User: What surface does this minibinder cover on its target, an ABM domain-containing protein from Entotheonella?
Target sequence: MAVRIIVTMDAVPGKRDALAEAFNAICPEVEQEPGCQQYEMHQSLAHPNRLVLLEKWDDEASLKVHQERMSERRANGFNADDYRAERWVERFVD
Starting binder: SEDQKAVDLARKFFQKAVTGGKGYLASAYLVVFMAEKNPAVRKLFTEEQIESLKKLVEENEDEIMEYFS

The two are predicted to dock like this:
């Protein structure tokens, strides 16, 4: 059924805005991908260097298509890794 | 050039893949992906290097795909 993904990130010191901007540049495009219910970046109020990406996909198939598109974006220069010090992923099936 | 940008990026991913740091499996996947699509990238690596990365990717496919969110 639907797949919820929560990606928590701590930015490299001084790189929080660059990390946020990298995702903001692609979020509108990802939101138009087949089966995307949510693809939205959030910032922790208590930990301003911490960003949380909330994703929801109709099913595993739509998530897999997205993951392939993300690999293409990374092969074409999308860069979050240089701005991100830590990353945690949690996956939930509805 | 666009080929040089791709070559530079693929070298960066290869370095991450062989050092075993965070995201090394995703980096291995990206090297294989880029080498399959771009001859300039393919020329950077021996057949043995490509086959080793392909094997690593095949053995860890589910974990790798989770990295691309």

Reply: It covers a helical stretch from target His66 to Ala75, the acidic pair Asp81 and Asp82, and neighbouring strands bearing Tyr39, Glu86 and Arg87. All structures and outcomes here are computed, with no binding measurements behind them. Mutations are always in the binder, and each trial builds on the running best, initially the starting design.

User: The first trial is Q15K/E61I/E66D. Only Glu66 has a steady contact, a backbone hydrogen bond to target Arg87. Should the variant keep, gain or lose binding?

Reply: It is predicted to keep it, and the starting design stays. Asp66 retains that bond and adds a salt bridge to target Arg91, without evident benefit. Lys15 and Ile61 make no steady contact.

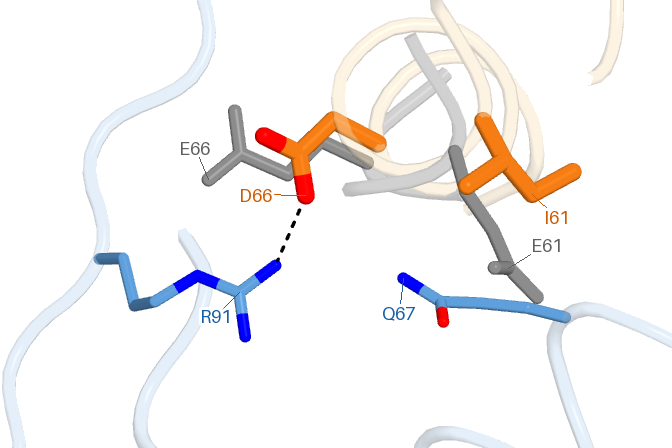
E66D and E61I with target Gln67 and Arg91, showing old side chains in gray, new ones in orange and target residues in blue. Here and below, any dashes link polar atoms that lie close in one sampled model; the text counts only contacts that most of the models share.

User: In K22R/L30P/F33M, Lys22 bonds to target Ala85 and Glu86, while Leu30 and Phe33 share the target helix from Ser71 to Ala75. Is this affinity-enhancing, affinity-reducing or neutral?

Reply: Strongly affinity-reducing, by prediction, with no reliable bound arrangement. Proline is a plausible culprit, since it would disrupt the binder's second helix, but the mutations cannot be separated.

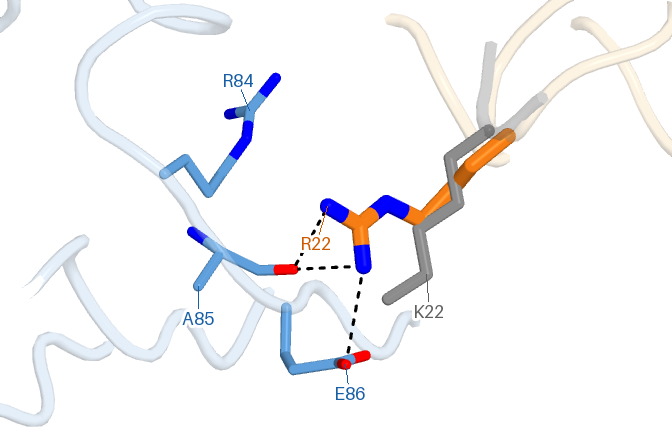
K22R with target Arg84, Ala85 and Glu86.

User: Does K12L/M34F/E66R do anything to binding? Lys12 pairs with target Asp82, Met34 rests on target Ala75, and Glu66 has its backbone bond.

Reply: Yes, predicted binding is far weaker, and the binder's placement becomes uncertain. Leucine cannot form the salt bridge, and Arg66 may be repelled by the target's arginines.

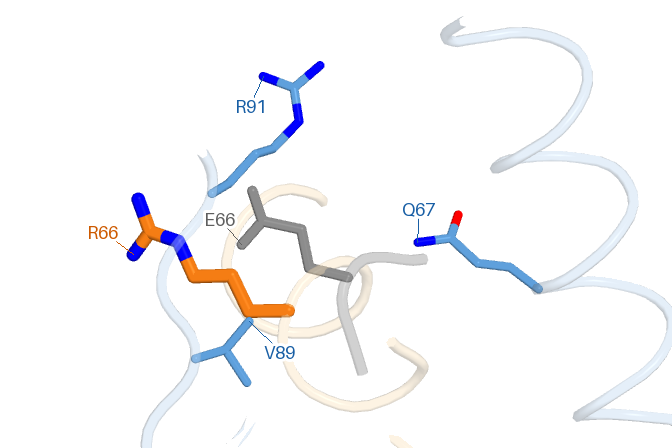
E66R with target Gln67, Val89 and Arg91.

User: K22W/Y29Q/S69R changes Lys22 again, along with Tyr29, which lies against target Ser71, and Ser69, which makes backbone hydrogen bonds with target Tyr39 and His66. Tighter or looser?

Reply: Much looser in the prediction, with no trustworthy pose. Position 22 loses its charge, and arginine may be too large for the site of the binder's last residue.

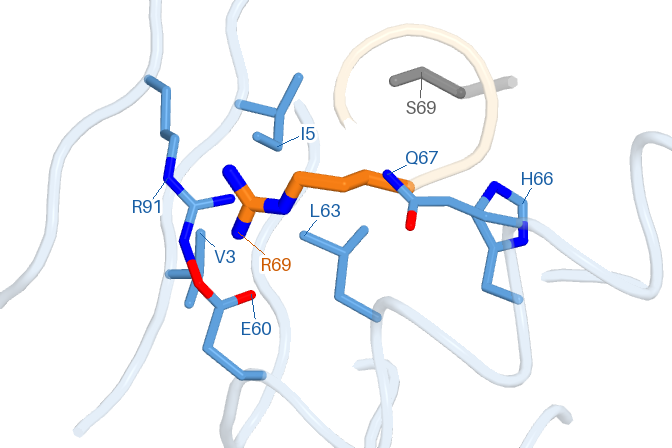
S69R laid onto the earlier design's pose, with target residues including Leu63, His66 and Gln67.

User: Does Y29W/S69K, replacing the same tyrosine and serine, outperform the running best?

Reply: No, it is expected to underperform badly, again without a dependable complex. Both side chains grow, so crowding is possible. Lys22 is intact, so changing these two positions is enough to do the damage.

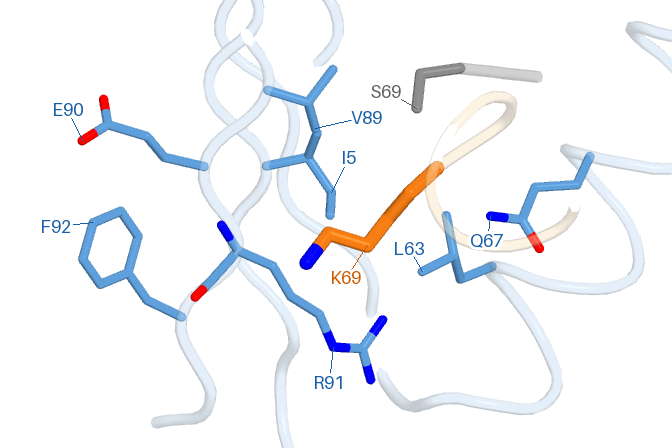
S69K laid onto the earlier design's pose, with target residues including Gln67, Val89 and Arg91.

User: In E61I/Y67S, Glu61 has no steady partner, while Tyr67 leans on target Arg87 and makes a backbone bond to it. Is binding kept, gained or lost?

Reply: Likely kept, so the running best is unchanged. Ser67 only grazes target Arg74 and Arg87, while binder Met65 gains packing on target Glu68. The aromatic ring appears dispensable.

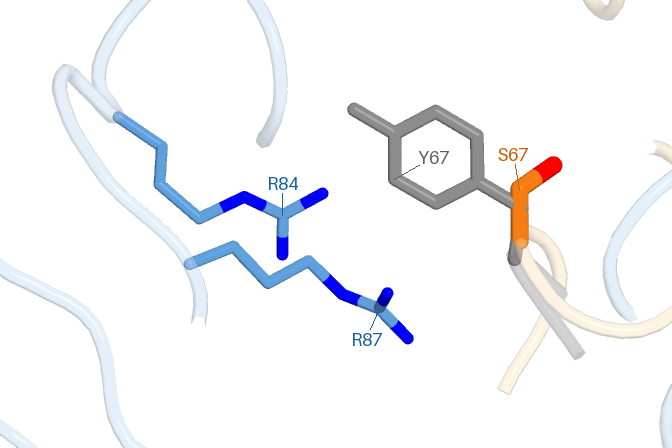
Y67S with target Arg84 and Arg87.

User: How would you classify L30M/F68Y? Leu30 contacts target Ser71, Arg74 and Ala75, and Phe68 lies against target Gln67, Met70, Ser71 and Arg74.

Reply: Affinity-reducing, as modelled. Both new residues keep those partners, but binder Tyr29 leaves target Ser71, and binder Phe33 shifts from target Ala75 to Ser71. Even conservative changes seem to disturb the fit here.

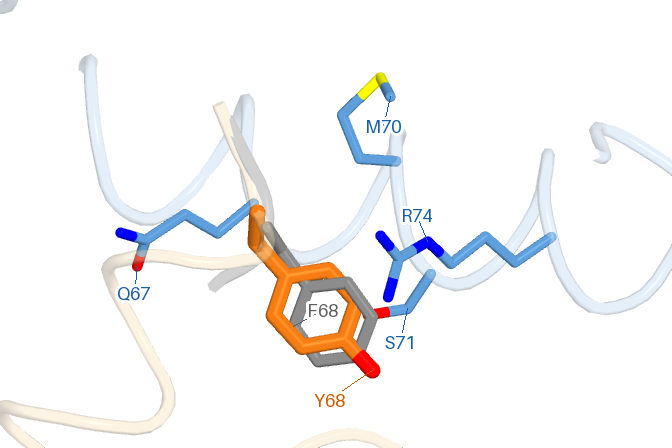
F68Y with target Gln67, Met70, Ser71 and Arg74.

User: K12M/K22R/L30I alters the lysines paired with target Asp82 and Glu86, plus the leucine on the target helix. Does it affect binding?

Reply: Yes, it weakens predicted binding greatly, leaving no convincing pose. Methionine gives up a salt bridge, and isoleucine, branched close to the backbone, may fit less well than leucine.

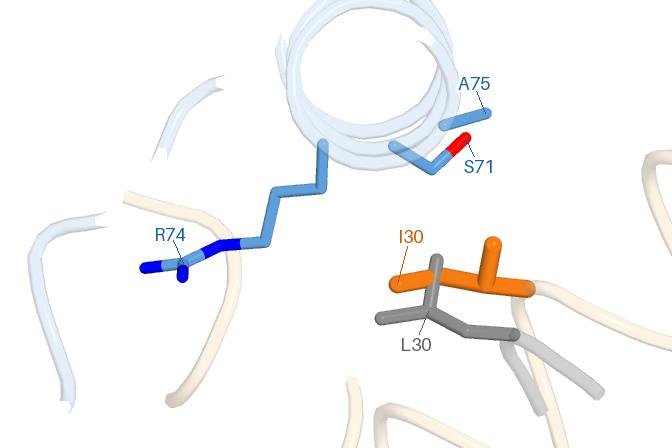
L30I with target Ser71, Arg74 and Ala75.

User: In D8N/F33Y/S52N, only Phe33 has steady partners, target Glu72 and Ala75. Is the variant tighter or looser?

Reply: It is predicted to be tighter and becomes the running best. Tyr33 keeps the same partners, neither asparagine makes a steady contact, and binder Glu66 now packs against target Val89. These contacts do not clearly explain the gain.

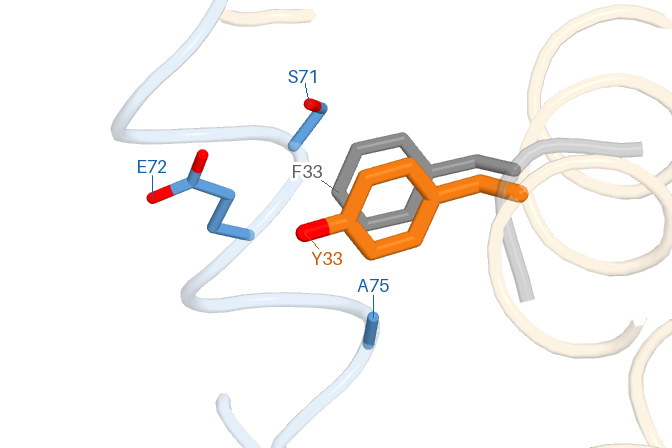
F33Y with target Ser71, Glu72 and Ala75.

User: L9N/L30Q/Y33K replaces Leu9, which brushes target Arg74, Ala75 and Gly77, and the leucine and tyrosine on the target helix. Does it beat the running best?

Reply: No, its computed binding is far poorer. Asn9 hydrogen bonds to the backbone of target Ala75, and Gln30 to target Ser71 and Arg74. However, Lys33 finds no steady partner, binder Phe68 loses target Arg74, and binder Lys16 approaches that like-charged arginine. The new polar bonds probably cannot repay the lost hydrophobic packing.

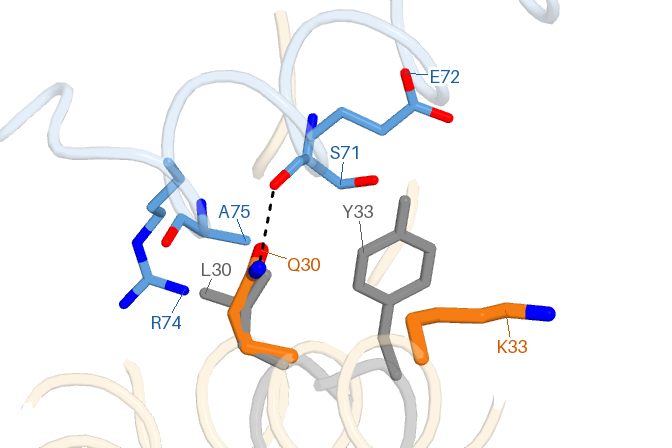
L30Q and Y33K with target Ser71, Glu72, Arg74 and Ala75.

User: K12N/F68Y changes the lysine paired with target Asp82 and the phenylalanine beside target Met70. Should it keep, gain or lose binding?

Reply: It is likely to lose a great deal, with no credible placement. Asparagine lacks the positive charge, and tyrosine's hydroxyl may be unwelcome at 68, though their shares are unknown.

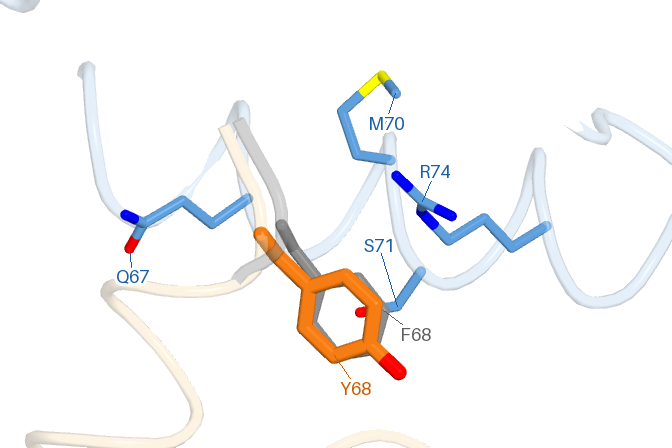
F68Y with target Gln67, Met70, Ser71 and Arg74.

User: How does Y33L/Y67S classify? Tyr33 covers target Glu72 and Ala75, and Tyr67 now hydrogen bonds to target Asp81 besides engaging Arg87.

Reply: It is predicted to be affinity-enhancing, and is carried forward. Leu33 sits against target Ser71 and Glu72, while Ser67 just brushes target Arg87. Binder Lys37 gains a salt bridge to target Glu72 and binder Ser69 a hydrogen bond to target Arg87, although binder Glu66 loses its hold on target Arg87 and Val89. Smaller side chains may let neighbours settle closer. Y67S was part of a neutral variant earlier, which hints at Leu33, but the background differs.

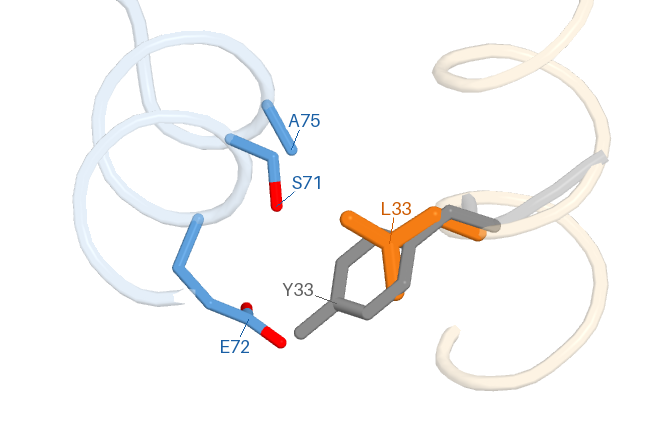
Y33L with target Ser71, Glu72 and Ala75.

User: Does F13Y/M65K make any difference? Phe13 skims target Arg74, and Met65 packs against target Gln67 and Glu68, with a backbone bond to the former.

Reply: Yes, it weakens modelled binding. Tyr13 bonds to the backbone of target Arg74, and binder Glu66 regains target Arg87. But Lys65 keeps only its backbone bond, and binder Leu33 leaves target Glu72. The lost packing probably outweighs the added bonds.

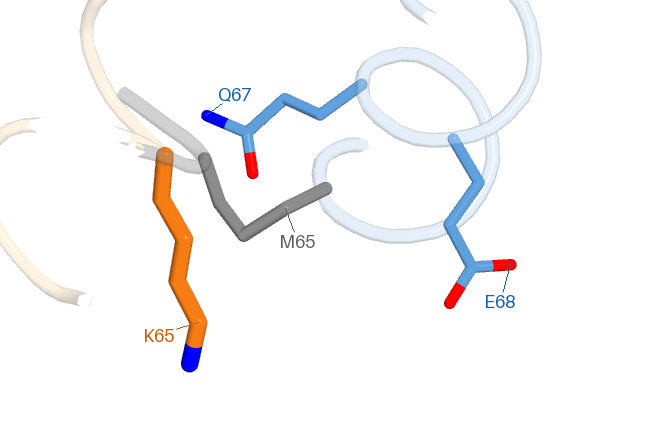
M65K with target Gln67 and Glu68.

User: Y29S/S67N/F68L replaces Tyr29 on target Ser71, Ser67 at the edge of target Arg87, and Phe68 on the target helix. Tighter or looser?

Reply: Far looser, by prediction, and the pose is unresolved. Removing both aromatic rings probably leaves too little surface against the helix around target Ser71.

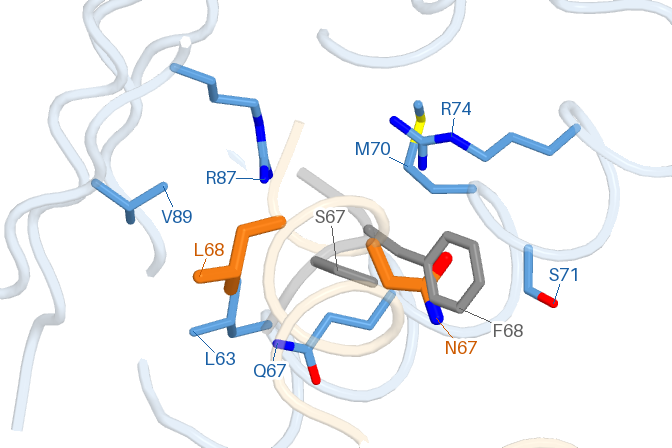
F68L and S67N with target residues including Gln67, Met70, Arg74 and Arg87.

User: In V7I/Q15K/E66N, Val7 and Gln15 have no steady partners, and Glu66 now only grazes target Gln67 and Arg87. Does this outperform the running best?

Reply: Yes, it is expected to, and it takes over. Asn66 hydrogen bonds to target Gln67, a natural pairing of amides. That is the likeliest reason, although Ile7 and Lys15, still without steady contacts, could help indirectly.

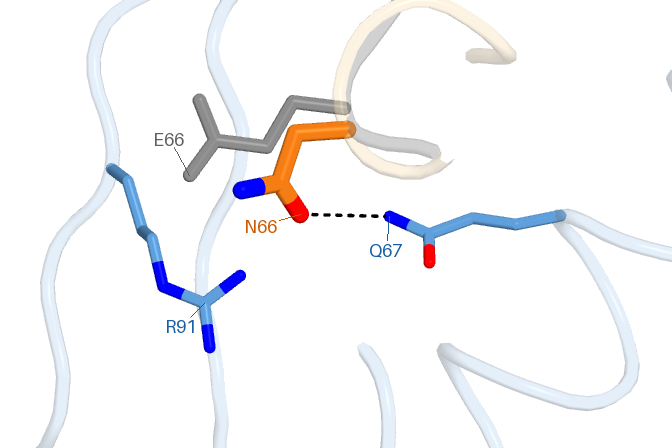
E66N with target Gln67 and Arg91.

User: L30E/L33R/S69T changes both leucines on the target helix and the serine bonded to target Tyr39, His66 and Arg87. Is binding kept, gained or lost?

Reply: Much of it is likely lost. Thr69 keeps those bonds and adds packing on target Val7 and Val89. Glu30 forms a salt bridge with target Arg74 but loses Ala75, and Arg33 has no steady contact. Stripping water from a charge at this patch may cost more than the bridge returns.

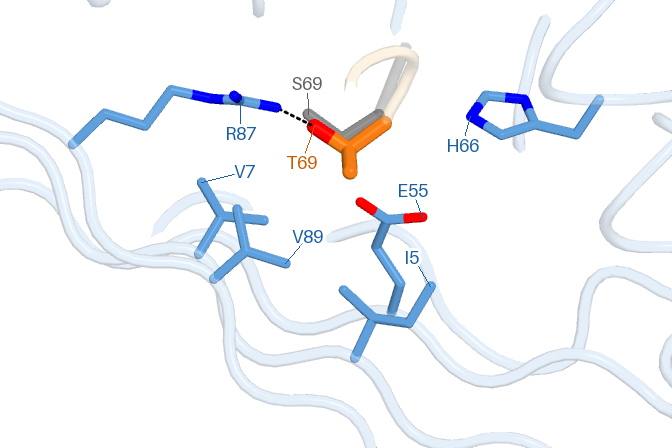
S69T with target residues including Val7, His66, Arg87 and Val89.

User: How would you classify K22T/N66D? Lys22 pairs with target Glu86, and Asn66 with target Gln67.

Reply: Affinity-reducing, in the prediction. Thr22 has no steady contact, Asp66 merely brushes target Gln67, Arg87 and Arg91, and binder Lys16 loses its salt bridge to target Asp81. Aspartate was tolerated in place of glutamate earlier, but here it displaces a hydrogen-bonding amide. Either mutation could explain the decline.

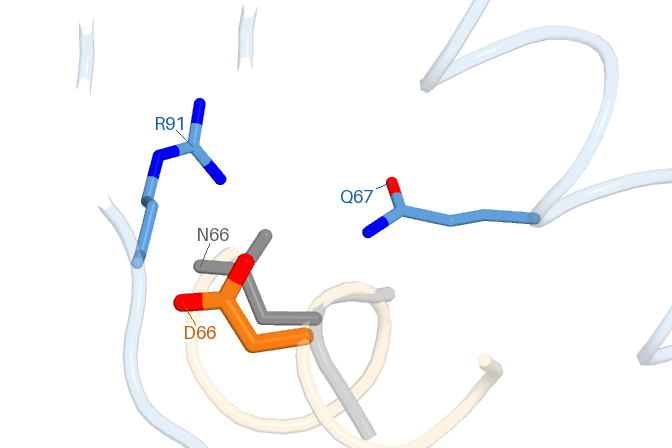
N66D with target Gln67 and Arg91.

User: Which design is best overall?

Reply: The one carrying V7I/D8N/Q15K/F33L/S52N/E66N/Y67S. It is predicted to bind far better than the start, with a confidently modelled interface.
Final binder: SEDQKAINLARKFFKKAVTGGKGYLASAYLVVLMAEKNPAVRKLFTEEQIENLKKLVEENEDEIMNSFS

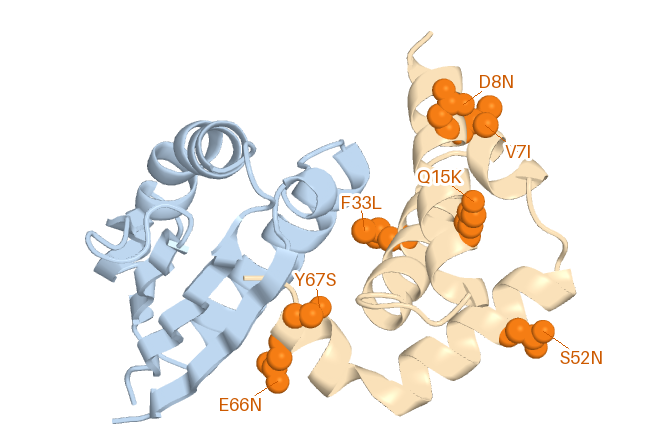
The whole final complex, with the target pale blue, the binder pale orange and side chains that differ from the start as orange spheres.

User: What does this target want from a binder?

Reply: The predictions favor hydrophobic cover for the target helix from Gln67 to Ala75, supplied by binder Tyr29, Leu30, Leu33, Met34, Met65 and Phe68. Position 33 accepts aromatic rings or leucine, whereas every variant altering 29, 30 or 68 fares worse.

Around that patch, they favor binder lysines at 12, 16, 22 and 37, facing target Asp82, Asp81, Glu86 and Glu72 respectively. At the binder's tail, they favor small polar residues: Asn66 for target Gln67, Ser67 beside target Arg87, and Ser69 for target Tyr39, His66 and Arg87.

They argue against proline or polar side chains at 30, positive charges at 33, long basic residues at 69, and replacing Lys12 or Lys22. Because the mutations come in groups, these are patterns rather than isolated effects. Extra hydrogen bonds and salt bridges repeatedly fail to improve predicted binding when they come at the cost of hydrophobic packing.